Scientist: A loop proline, with its rigid ring, stands out in the site on our target, a cupin domain-containing protein from Gemmatimonadota.

The target sequence is MKVMDVSAAAAAAVSANPTRPATAVVHDTPAVRLVVFRIEPGQQVAPHTNPGTVLLTVLSGRGTISGDGETHEVGEGSLVAYSRGELHAMRAGAEPFCLLATIIHPA

The starting antibody Fv is VH: EVQLVQSGAEVKKPGASVKVSCKASGFDIADHRTHWVRQRPGQGLEWIGWIKASYSKSMFDPKFQGKARITVDASISTAYLELSRLRSDDTAVYYCSRMLLRYWGQGTLVTVSS VL: AVVMTQTPLSLPVTLGQPASISCKSSQSLVPKFGYYMLNWFQQRPGQSPKRLIYLASKRDSGVPDRFSGSGSGTDFTLKISRVEAEDLGVYYCWQSQDDRITFGQGTKLEIK

In silico complex, binder last:
Amino acid sequence: MKVMDVSAAAAAAVSANPTRPATAVVHDTPAVRLVVFRIEPGQQVAPHTNPGTVLLTVLSGRGTISGDGETHEVGEGSLVAYSRGELHAMRAGAEPFCLLATIIHPA
Amino acid sequence: EVQLVQSGAEVKKPGASVKVSCKASGFDIADHRTHWVRQRPGQGLEWIGWIKASYSKSMFDPKFQGKARITVDASISTAYLELSRLRSDDTAVYYCSRMLLRYWGQGTLVTVSS
Amino acid sequence: AVVMTQTPLSLPVTLGQPASISCKSSQSLVPKFGYYMLNWFQQRPGQSPKRLIYLASKRDSGVPDRFSGSGSGTDFTLKISRVEAEDLGVYYCWQSQDDRITFGQGTKLEIK
């Protein structure tokens, strides 16, 4: 059993590049990868895909999340479920936007 | 893997209707836009419209508004295109497509002739 | 409505040589998340269309690296660095910026 404070992990996350969101891998197994994001106003996660299933859970703040051809504004408590290979991108609104990405690897 | 399998070729007379099916596997069909696209003989691609059943939303190119109807039966993972009042210039291959046109069905030839 | 215009409509090429196809939109495309929703298809004779490029410049999975896309605003280009026999077919650009899709007319790539 592993207990994680994902909000604390997002707050402590560091950015490899000051123009990019801060990220941290908080759990990584052959079956699943968990990554926290802290996206500041003016930052975004560029459009990309994953061969696995991606779930985005909004931990705090509000932002814009997109899938293939669709864009939605979301806030704390929102869950976004992507299909495998679906294009996804994220952008903060006026405040820091913190996400937990749950990546379920293909079987 | 993602597969889109369409119903077989159809031959229709002018004035009739046709209903083409597109069965999806590998995804929940209701959670994605299913697009329909046609290609008339020797011509380019024409976008007909899309449906997203989970949001009860659809959109059509104005050329097909009132002529095309797109529906989904999520219980059998199948989308449908229905065309009414067929004319000879509706003769085409009809494709279903998903995920921003990444995945395509094999196409269904609809021939409209007297 | 956004109209996509391709040039040329027919492109004869020699195997091993480069090829370039232009796509112009009637309106400046507005980037989403810093990227243009401008895409390219390949359609081989008798086959369904296949997406090659999305976001103007990203190759789909399994697309050879000899294919590249570029451009911004109204002007977009598909390039093939060295044409191979399997590249025969028709190439379409299309935009998906709004909830609607519009296709270019297609460019037929013919091998001399």

How do they meet?

Colleague: All structures and binding outcomes here are computed predictions, with no assay behind them. Numbering is sequential along each chain. HC and LC mark the binder's heavy and light chains, and unmarked residues are the target's. That proline, Pro47, lies against LC Phe33, LC Tyr35 and LC Leu55. The heavy chain meets acidic Asp68 and Glu70, and the loop around Ser83.

Scientist: LC p.Met37Tyr: good idea or bad idea for binding?

Colleague: Good idea; predicted affinity rises. In CDR-L1, methionine only grazes Gly69, whereas tyrosine rests against it. Glycine leaves its backbone accessible, which probably suits a flat ring. HC Met99 also gains Gly85, and LC Phe33 gains Thr71. This becomes the parent, the design we build on and compare against.

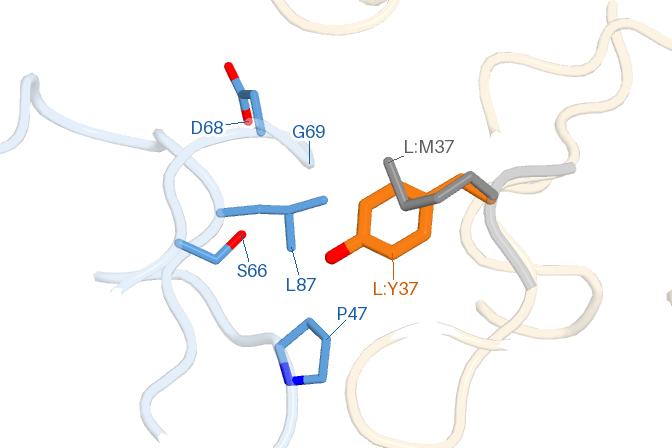
LC p.Met37Tyr near Pro47, Asp68, Gly69 and Leu87, with the old side chain gray, the new one orange and target residues blue. Only one of the repeated predictions is pictured each time, with dashes for its possible hydrogen bonds; the text goes by what most predictions agree on, which may be fewer bonds.

Scientist: Estimate whether LC p.Leu55Tyr improves, impairs or maintains binding.

Colleague: Likely impairs it, severely. Either side chain at this CDR-L2 position touches Pro47 and Leu87, but now LC Phe33 loses Pro47 and LC Tyr37 loses Gly69. The larger ring may displace its neighbours, so leucine stays.

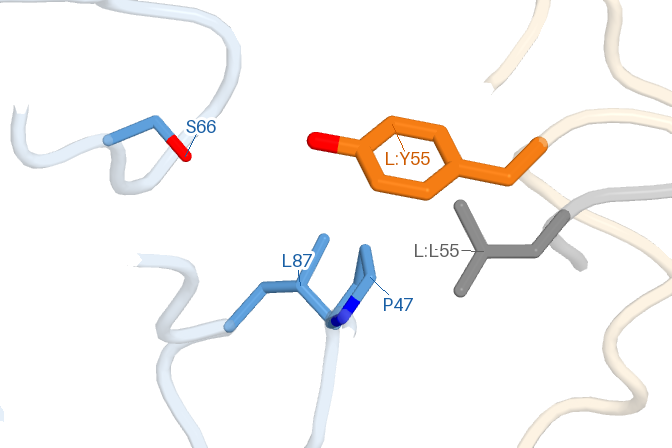
LC p.Leu55Tyr beside target Pro47, Ser66 and Leu87.

Scientist: True or false: relative to the parent, HC p.Trp50Arg, HC p.Tyr55Leu and LC p.Asp99Ser together would favor binding.

Colleague: False; they are predicted to disfavor it. In CDR-H2, HC Leu55 lacks the tyrosine's contact with His72, and HC position 50 has no stable partner either way. LC Ser99 in CDR-L3 newly brushes Gly69. The binder shifts, gaining bonds to Arg84 but losing the hydrogen bond from HC His32 to Ser83. This round cannot apportion blame, and none is kept.

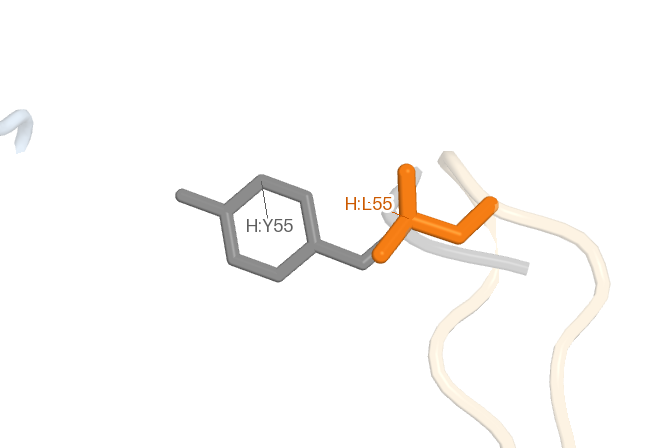
HC p.Tyr55Leu, with the old binder overlaid on the new pose and no target residue close enough to draw.

Scientist: What happens to binding with HC p.Trp50Arg alone?

Colleague: It probably deteriorates. Neither residue holds on to the target, yet the binder shifts again, losing that Ser83 bond and the His72 contact. Tryptophan may support the binder's own loops in a way that charged, flexible arginine cannot. The parent stands.

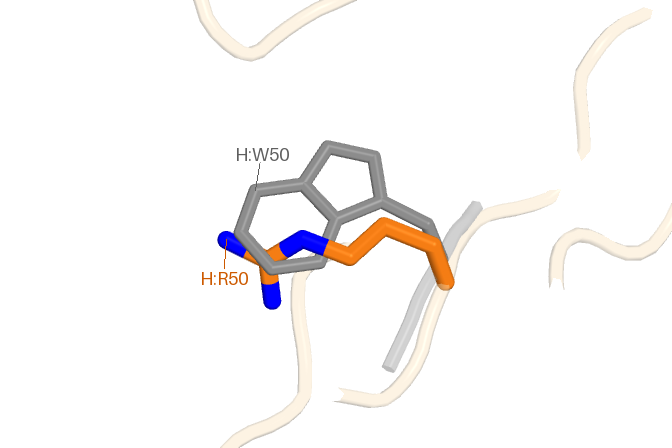
HC p.Trp50Arg, with the old binder overlaid on the new pose and no target residue within drawing range.

Scientist: HC p.Thr34Ile, HC p.Met99Gln and LC p.Tyr35Ala: good idea or bad?

Colleague: Good idea; modelled affinity rises. In CDR-H3, HC Gln99 trades methionine's packing against Gly85 and Glu86 for a hydrogen bond to the Arg84 backbone, a natural job for an amide. LC Ala35 gives up Ala46 but keeps Pro47, which LC Tyr37 now reaches too. HC position 34, in CDR-H1, has no lasting target contact before or after.

HC Arg98 also replaces HC His32 in bonding to Ser83, and LC Phe33 loses its backbone bond to Gln44. All three substitutions enter the parent, though none can be credited alone.

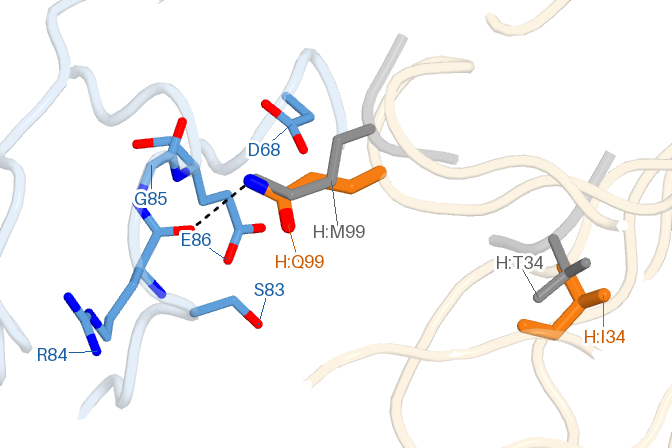
HC p.Met99Gln and HC p.Thr34Ile with target Asp68, Ser83, Arg84, Gly85 and Glu86.

Scientist: Estimate whether LC p.Tyr54Met improves, impairs or maintains binding.

Colleague: Likely maintains it. This framework tyrosine leans on Leu87, which methionine hardly reaches, so close packing here seems dispensable. The parent keeps tyrosine.

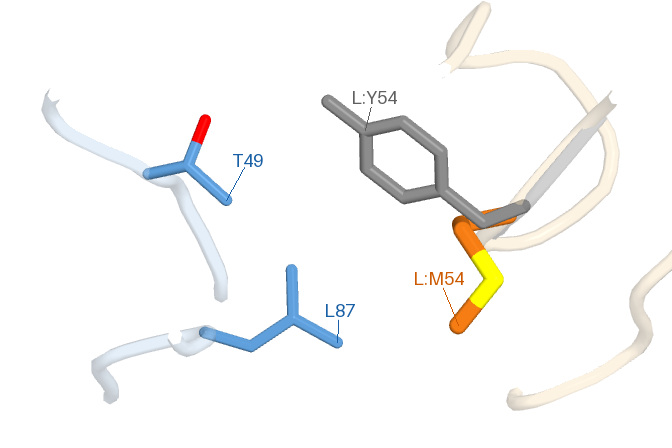
LC p.Tyr54Met near target Thr49 and Leu87.

Scientist: True or false: HC p.Arg33Val, LC p.Phe33Tyr and LC p.Gly34Asp would favor binding.

Colleague: False; predicted binding falls sharply. In the parent, HC Arg33 of CDR-H1 forms a salt bridge with Glu70, which valine cannot make. In CDR-L1, LC Tyr33 keeps most of the phenylalanine's packing and hydrogen-bonds to Thr64, while LC Asp34 bonds to Gln44, which glycine only skims. However, LC Lys32 loses its bond to the Gly69 backbone, and LC Tyr37 its packing there. The losses plausibly outweigh the new bonds, and the set is dropped.

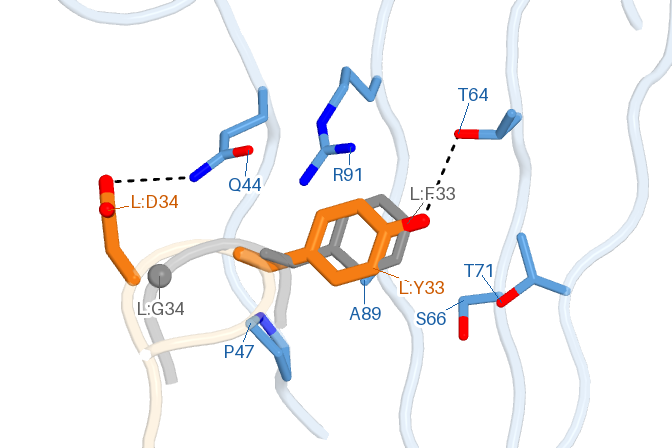
LC p.Phe33Tyr and LC p.Gly34Asp among target Gln44, Pro47, Thr64, Ser66 and Arg91.

Scientist: What happens when the binder carries LC p.Lys32Arg, LC p.Phe33Ile and LC p.Tyr54Ser?

Colleague: Binding probably deteriorates greatly. LC Phe33 spreads across Pro47 and the strand residues Thr64, Ser66, Thr71, Ala89, Met90 and Arg91. The smaller, branched isoleucine retains only Pro47, Ser66 and Ala89. LC Arg32 forfeits lysine's Gly69 bond and merely brushes Arg91, while LC Ser54 falls short of Leu87. Any of these could contribute, and the parent is unchanged.

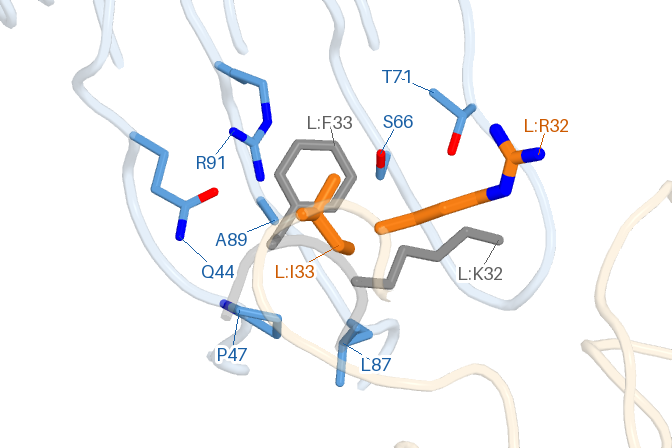
LC p.Phe33Ile and LC p.Lys32Arg with target Pro47, Ser66, Thr71, Ala89 and Arg91.

Scientist: HC p.Lys52Tyr, LC p.Phe33Ile and LC p.Leu55Ser: good idea or bad?

Colleague: Bad idea; computed binding drops steeply. No reliable arrangement of the complex emerges, so the new contacts are unknown. The substitutions remove a CDR-H2 charge paired with Glu70, the broad aromatic ring, and the leucine against Pro47 and Leu87. Their effects cannot be separated, and none goes forward.

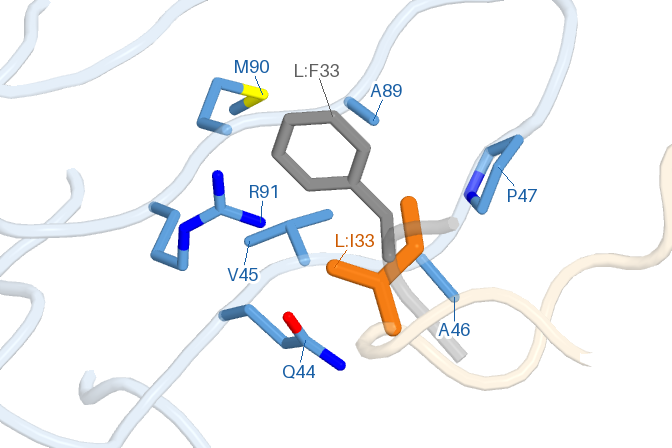
LC p.Phe33Ile overlaid on the parent's pose, near target Gln44, Pro47, Ala89, Met90 and Arg91.

Scientist: Estimate whether HC p.Trp50Arg improves, impairs or maintains binding in the current parent.

Colleague: Likely impairs it, now by a wide margin. Again neither residue engages the target. HC Arg33 gains a bond to the Asp68 backbone, but HC Arg98 loses Ser83, LC Lys32 its Gly69 bond, and LC Phe33 Thr71. Changes across both chains suggest a structural role for the tryptophan, which stays.

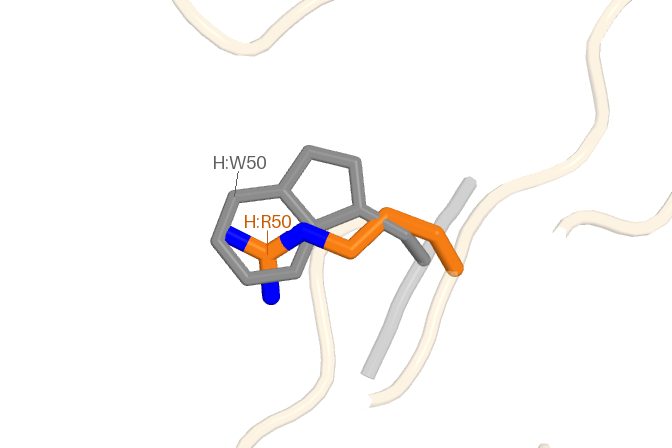
HC p.Trp50Arg, with no target residue near enough to show.

Scientist: True or false: HC p.Lys52His would favor binding.

Colleague: False; it is expected to disfavor it. Lysine lies along Glu70 and forms a salt bridge, whereas histidine offers a hydrogen bond. LC Tyr37 also loses Gly69. A shorter, mostly neutral side chain seems a poorer partner for that carboxylate, so lysine remains.

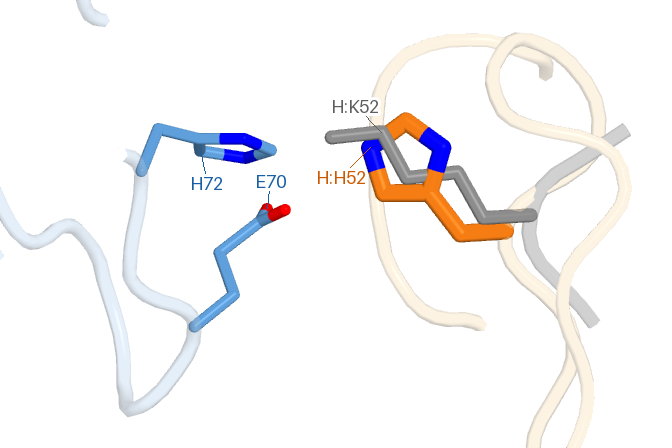
HC p.Lys52His beside target Glu70 and His72.

Scientist: What happens with HC p.Tyr55Leu by itself?

Colleague: Binding probably improves. Leucine only grazes His72, where tyrosine packs, and HC Lys52 loses its packing against Glu70 while keeping the salt bridge. The contacts don't explain the gain. Leucine joins the parent despite its earlier appearance in a losing group, so a group's result need not apply to each member.

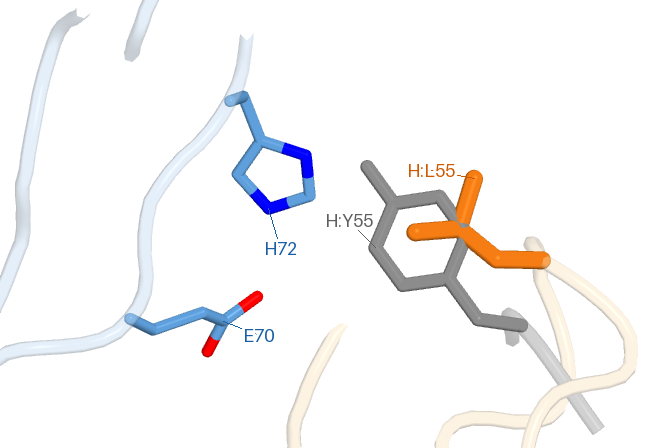
HC p.Tyr55Leu beside target Glu70 and His72.

Scientist: LC p.Phe33Leu, LC p.Tyr54Asp and LC p.Asp99Pro: good idea or bad?

Colleague: Bad idea; predicted binding drops a long way. The binder's placement is too uncertain to read new contacts. The set removes the ring over the strands, puts a charge where tyrosine meets hydrophobic Leu87, and constrains the backbone where LC Asp99 skims Gly69 and Glu70. Each is a possible cause, and the parent stands.

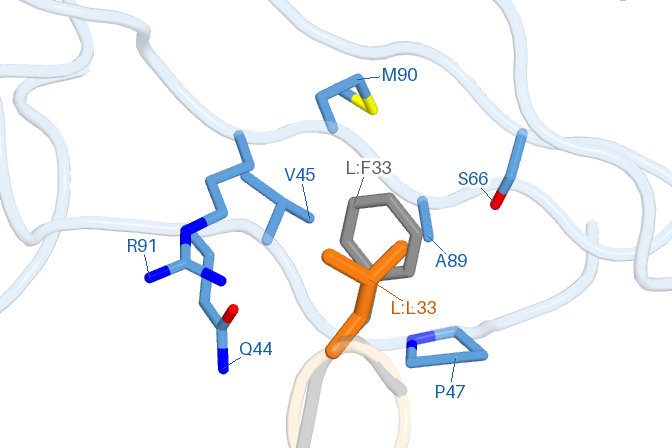
LC p.Phe33Leu with target Gln44, Pro47, Ser66, Ala89, Met90 and Arg91.

Scientist: Estimate the effect on binding of HC p.Leu55Gly, LC p.Gly34Arg and LC p.Asp99Ile.

Colleague: They likely impair it badly. LC Arg34 goes beyond glycine's light touch, lying against Gln44 and bonding to the Gly42 backbone. HC Gly55 and LC Ile99 lose their predecessors' faint contacts. Bonds to Ser83 and Gly85 appear elsewhere, but LC Lys32 loses its Gly69 bond, LC Phe33 loses Thr71, and LC Tyr37 loses Asp68. That stretch may matter more than the additions. Nothing is kept.

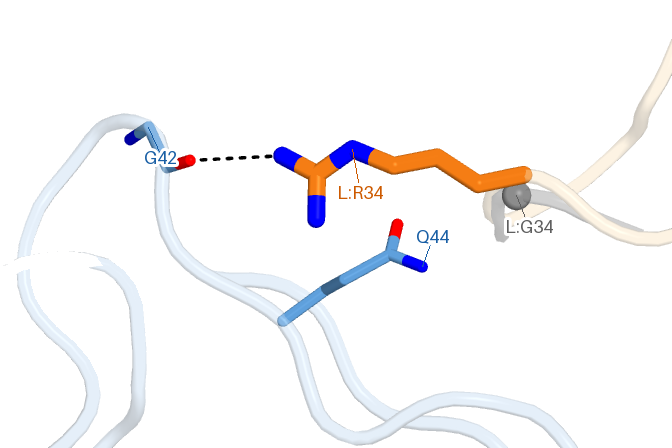
LC p.Gly34Arg near target Gly42 and Gln44.

Scientist: True or false: HC p.Arg33His, HC p.Leu55Gln and HC p.Leu100Tyr would favor binding.

Colleague: False; the prediction strongly disfavors them. HC His33 still touches Glu70, but without the salt bridge, and HC Gln55 remains peripheral. In CDR-H3, HC Tyr100 extends beyond leucine's Asp68 contact to Gly69 and Leu87, while the same light-chain contacts vanish as in the previous round. Lost charge and crowding are both plausible, and the parent is retained.

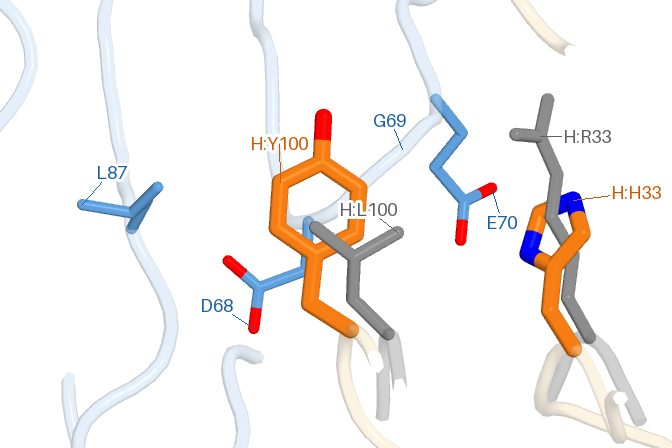
HC p.Leu100Tyr and HC p.Arg33His with target Asp68, Gly69, Glu70 and Leu87.

Scientist: What happens when the binder carries HC p.Leu100Arg?

Colleague: Binding probably deteriorates. Arginine keeps the Asp68 packing and adds a salt bridge there, a Leu87 contact and a bond to the Gly85 backbone. Yet LC Tyr37 loses Asp68. Like tyrosine here, arginine may intrude on that neighbour, and burying charges can cost more than pairing them repays. Leucine stays.

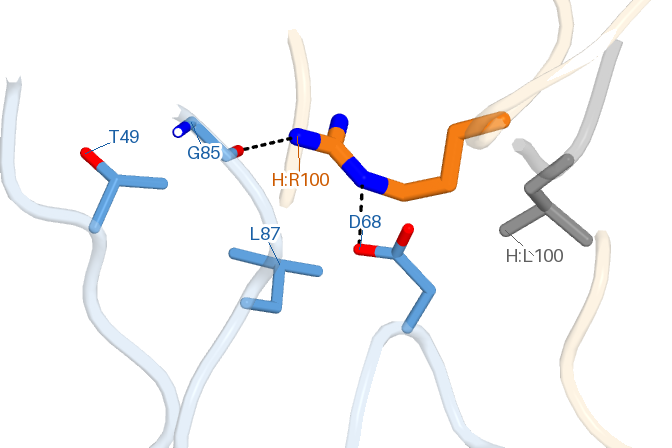
HC p.Leu100Arg among target Thr49, Asp68, Gly85 and Leu87.

Scientist: LC p.Tyr54Phe: good idea or bad?

Colleague: Neither, really. Predicted binding holds steady. Both rings rest on Leu87, so the hydroxyl appears to add little, in keeping with the methionine result. The parent keeps tyrosine.

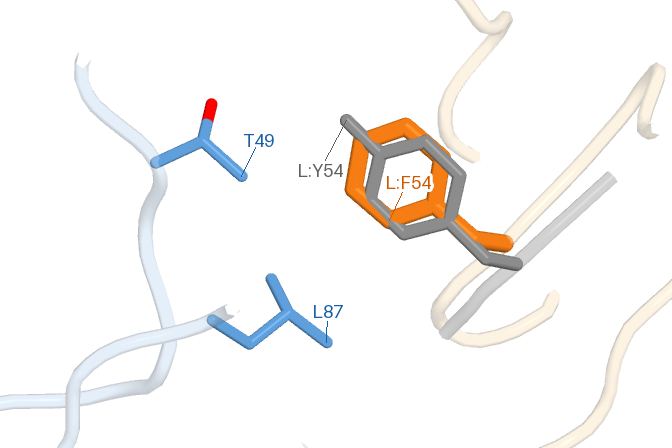
LC p.Tyr54Phe near target Thr49 and Leu87.

Scientist: Which design comes out best overall?

Colleague: The one carrying HC p.Thr34Ile, HC p.Tyr55Leu, HC p.Met99Gln, LC p.Tyr35Ala and LC p.Met37Tyr. It is predicted to bind far better than the start, with a confidently modelled interface.

Its sequence is VH: EVQLVQSGAEVKKPGASVKVSCKASGFDIADHRIHWVRQRPGQGLEWIGWIKASLSKSMFDPKFQGKARITVDASISTAYLELSRLRSDDTAVYYCSRQLLRYWGQGTLVTVSS VL: AVVMTQTPLSLPVTLGQPASISCKSSQSLVPKFGAYYLNWFQQRPGQSPKRLIYLASKRDSGVPDRFSGSGSGTDFTLKISRVEAEDLGVYYCWQSQDDRITFGQGTKLEIK

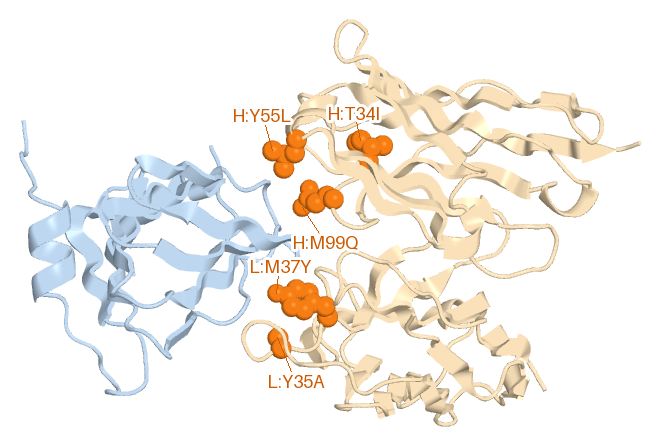
The whole final complex, with the target pale blue, the binder pale orange and side chains that differ from the start as orange spheres.

Scientist: So what does this target want from a binder?

Colleague: The predictions favor aromatic rings in CDR-L1: LC Phe33 across Pro47 and the strands, and LC Tyr37 against Pro47, Asp68, Gly69 and Leu87. Beside these, they favor medium-sized hydrophobic side chains, LC Leu55 and HC Leu100. Glu70 pairs with positive HC Arg33 and HC Lys52, while LC Lys32, HC Arg98 and HC Gln99 hydrogen-bond to the target's loops. The case for LC Phe33, LC Lys32, HC Arg33 and HC Gln99 rests on contacts and grouped substitutions, and that for HC Arg98 on contacts alone. LC position 54 tolerates methionine or phenylalanine.

The predictions argue against arginine in place of HC Trp50, giving up charge beside Glu70, and bulkier residues at LC Leu55 or HC Leu100. They favor preserving the light chain's hold on Pro47 and the stretch from Asp68 to Thr71 over adding contacts at its expense.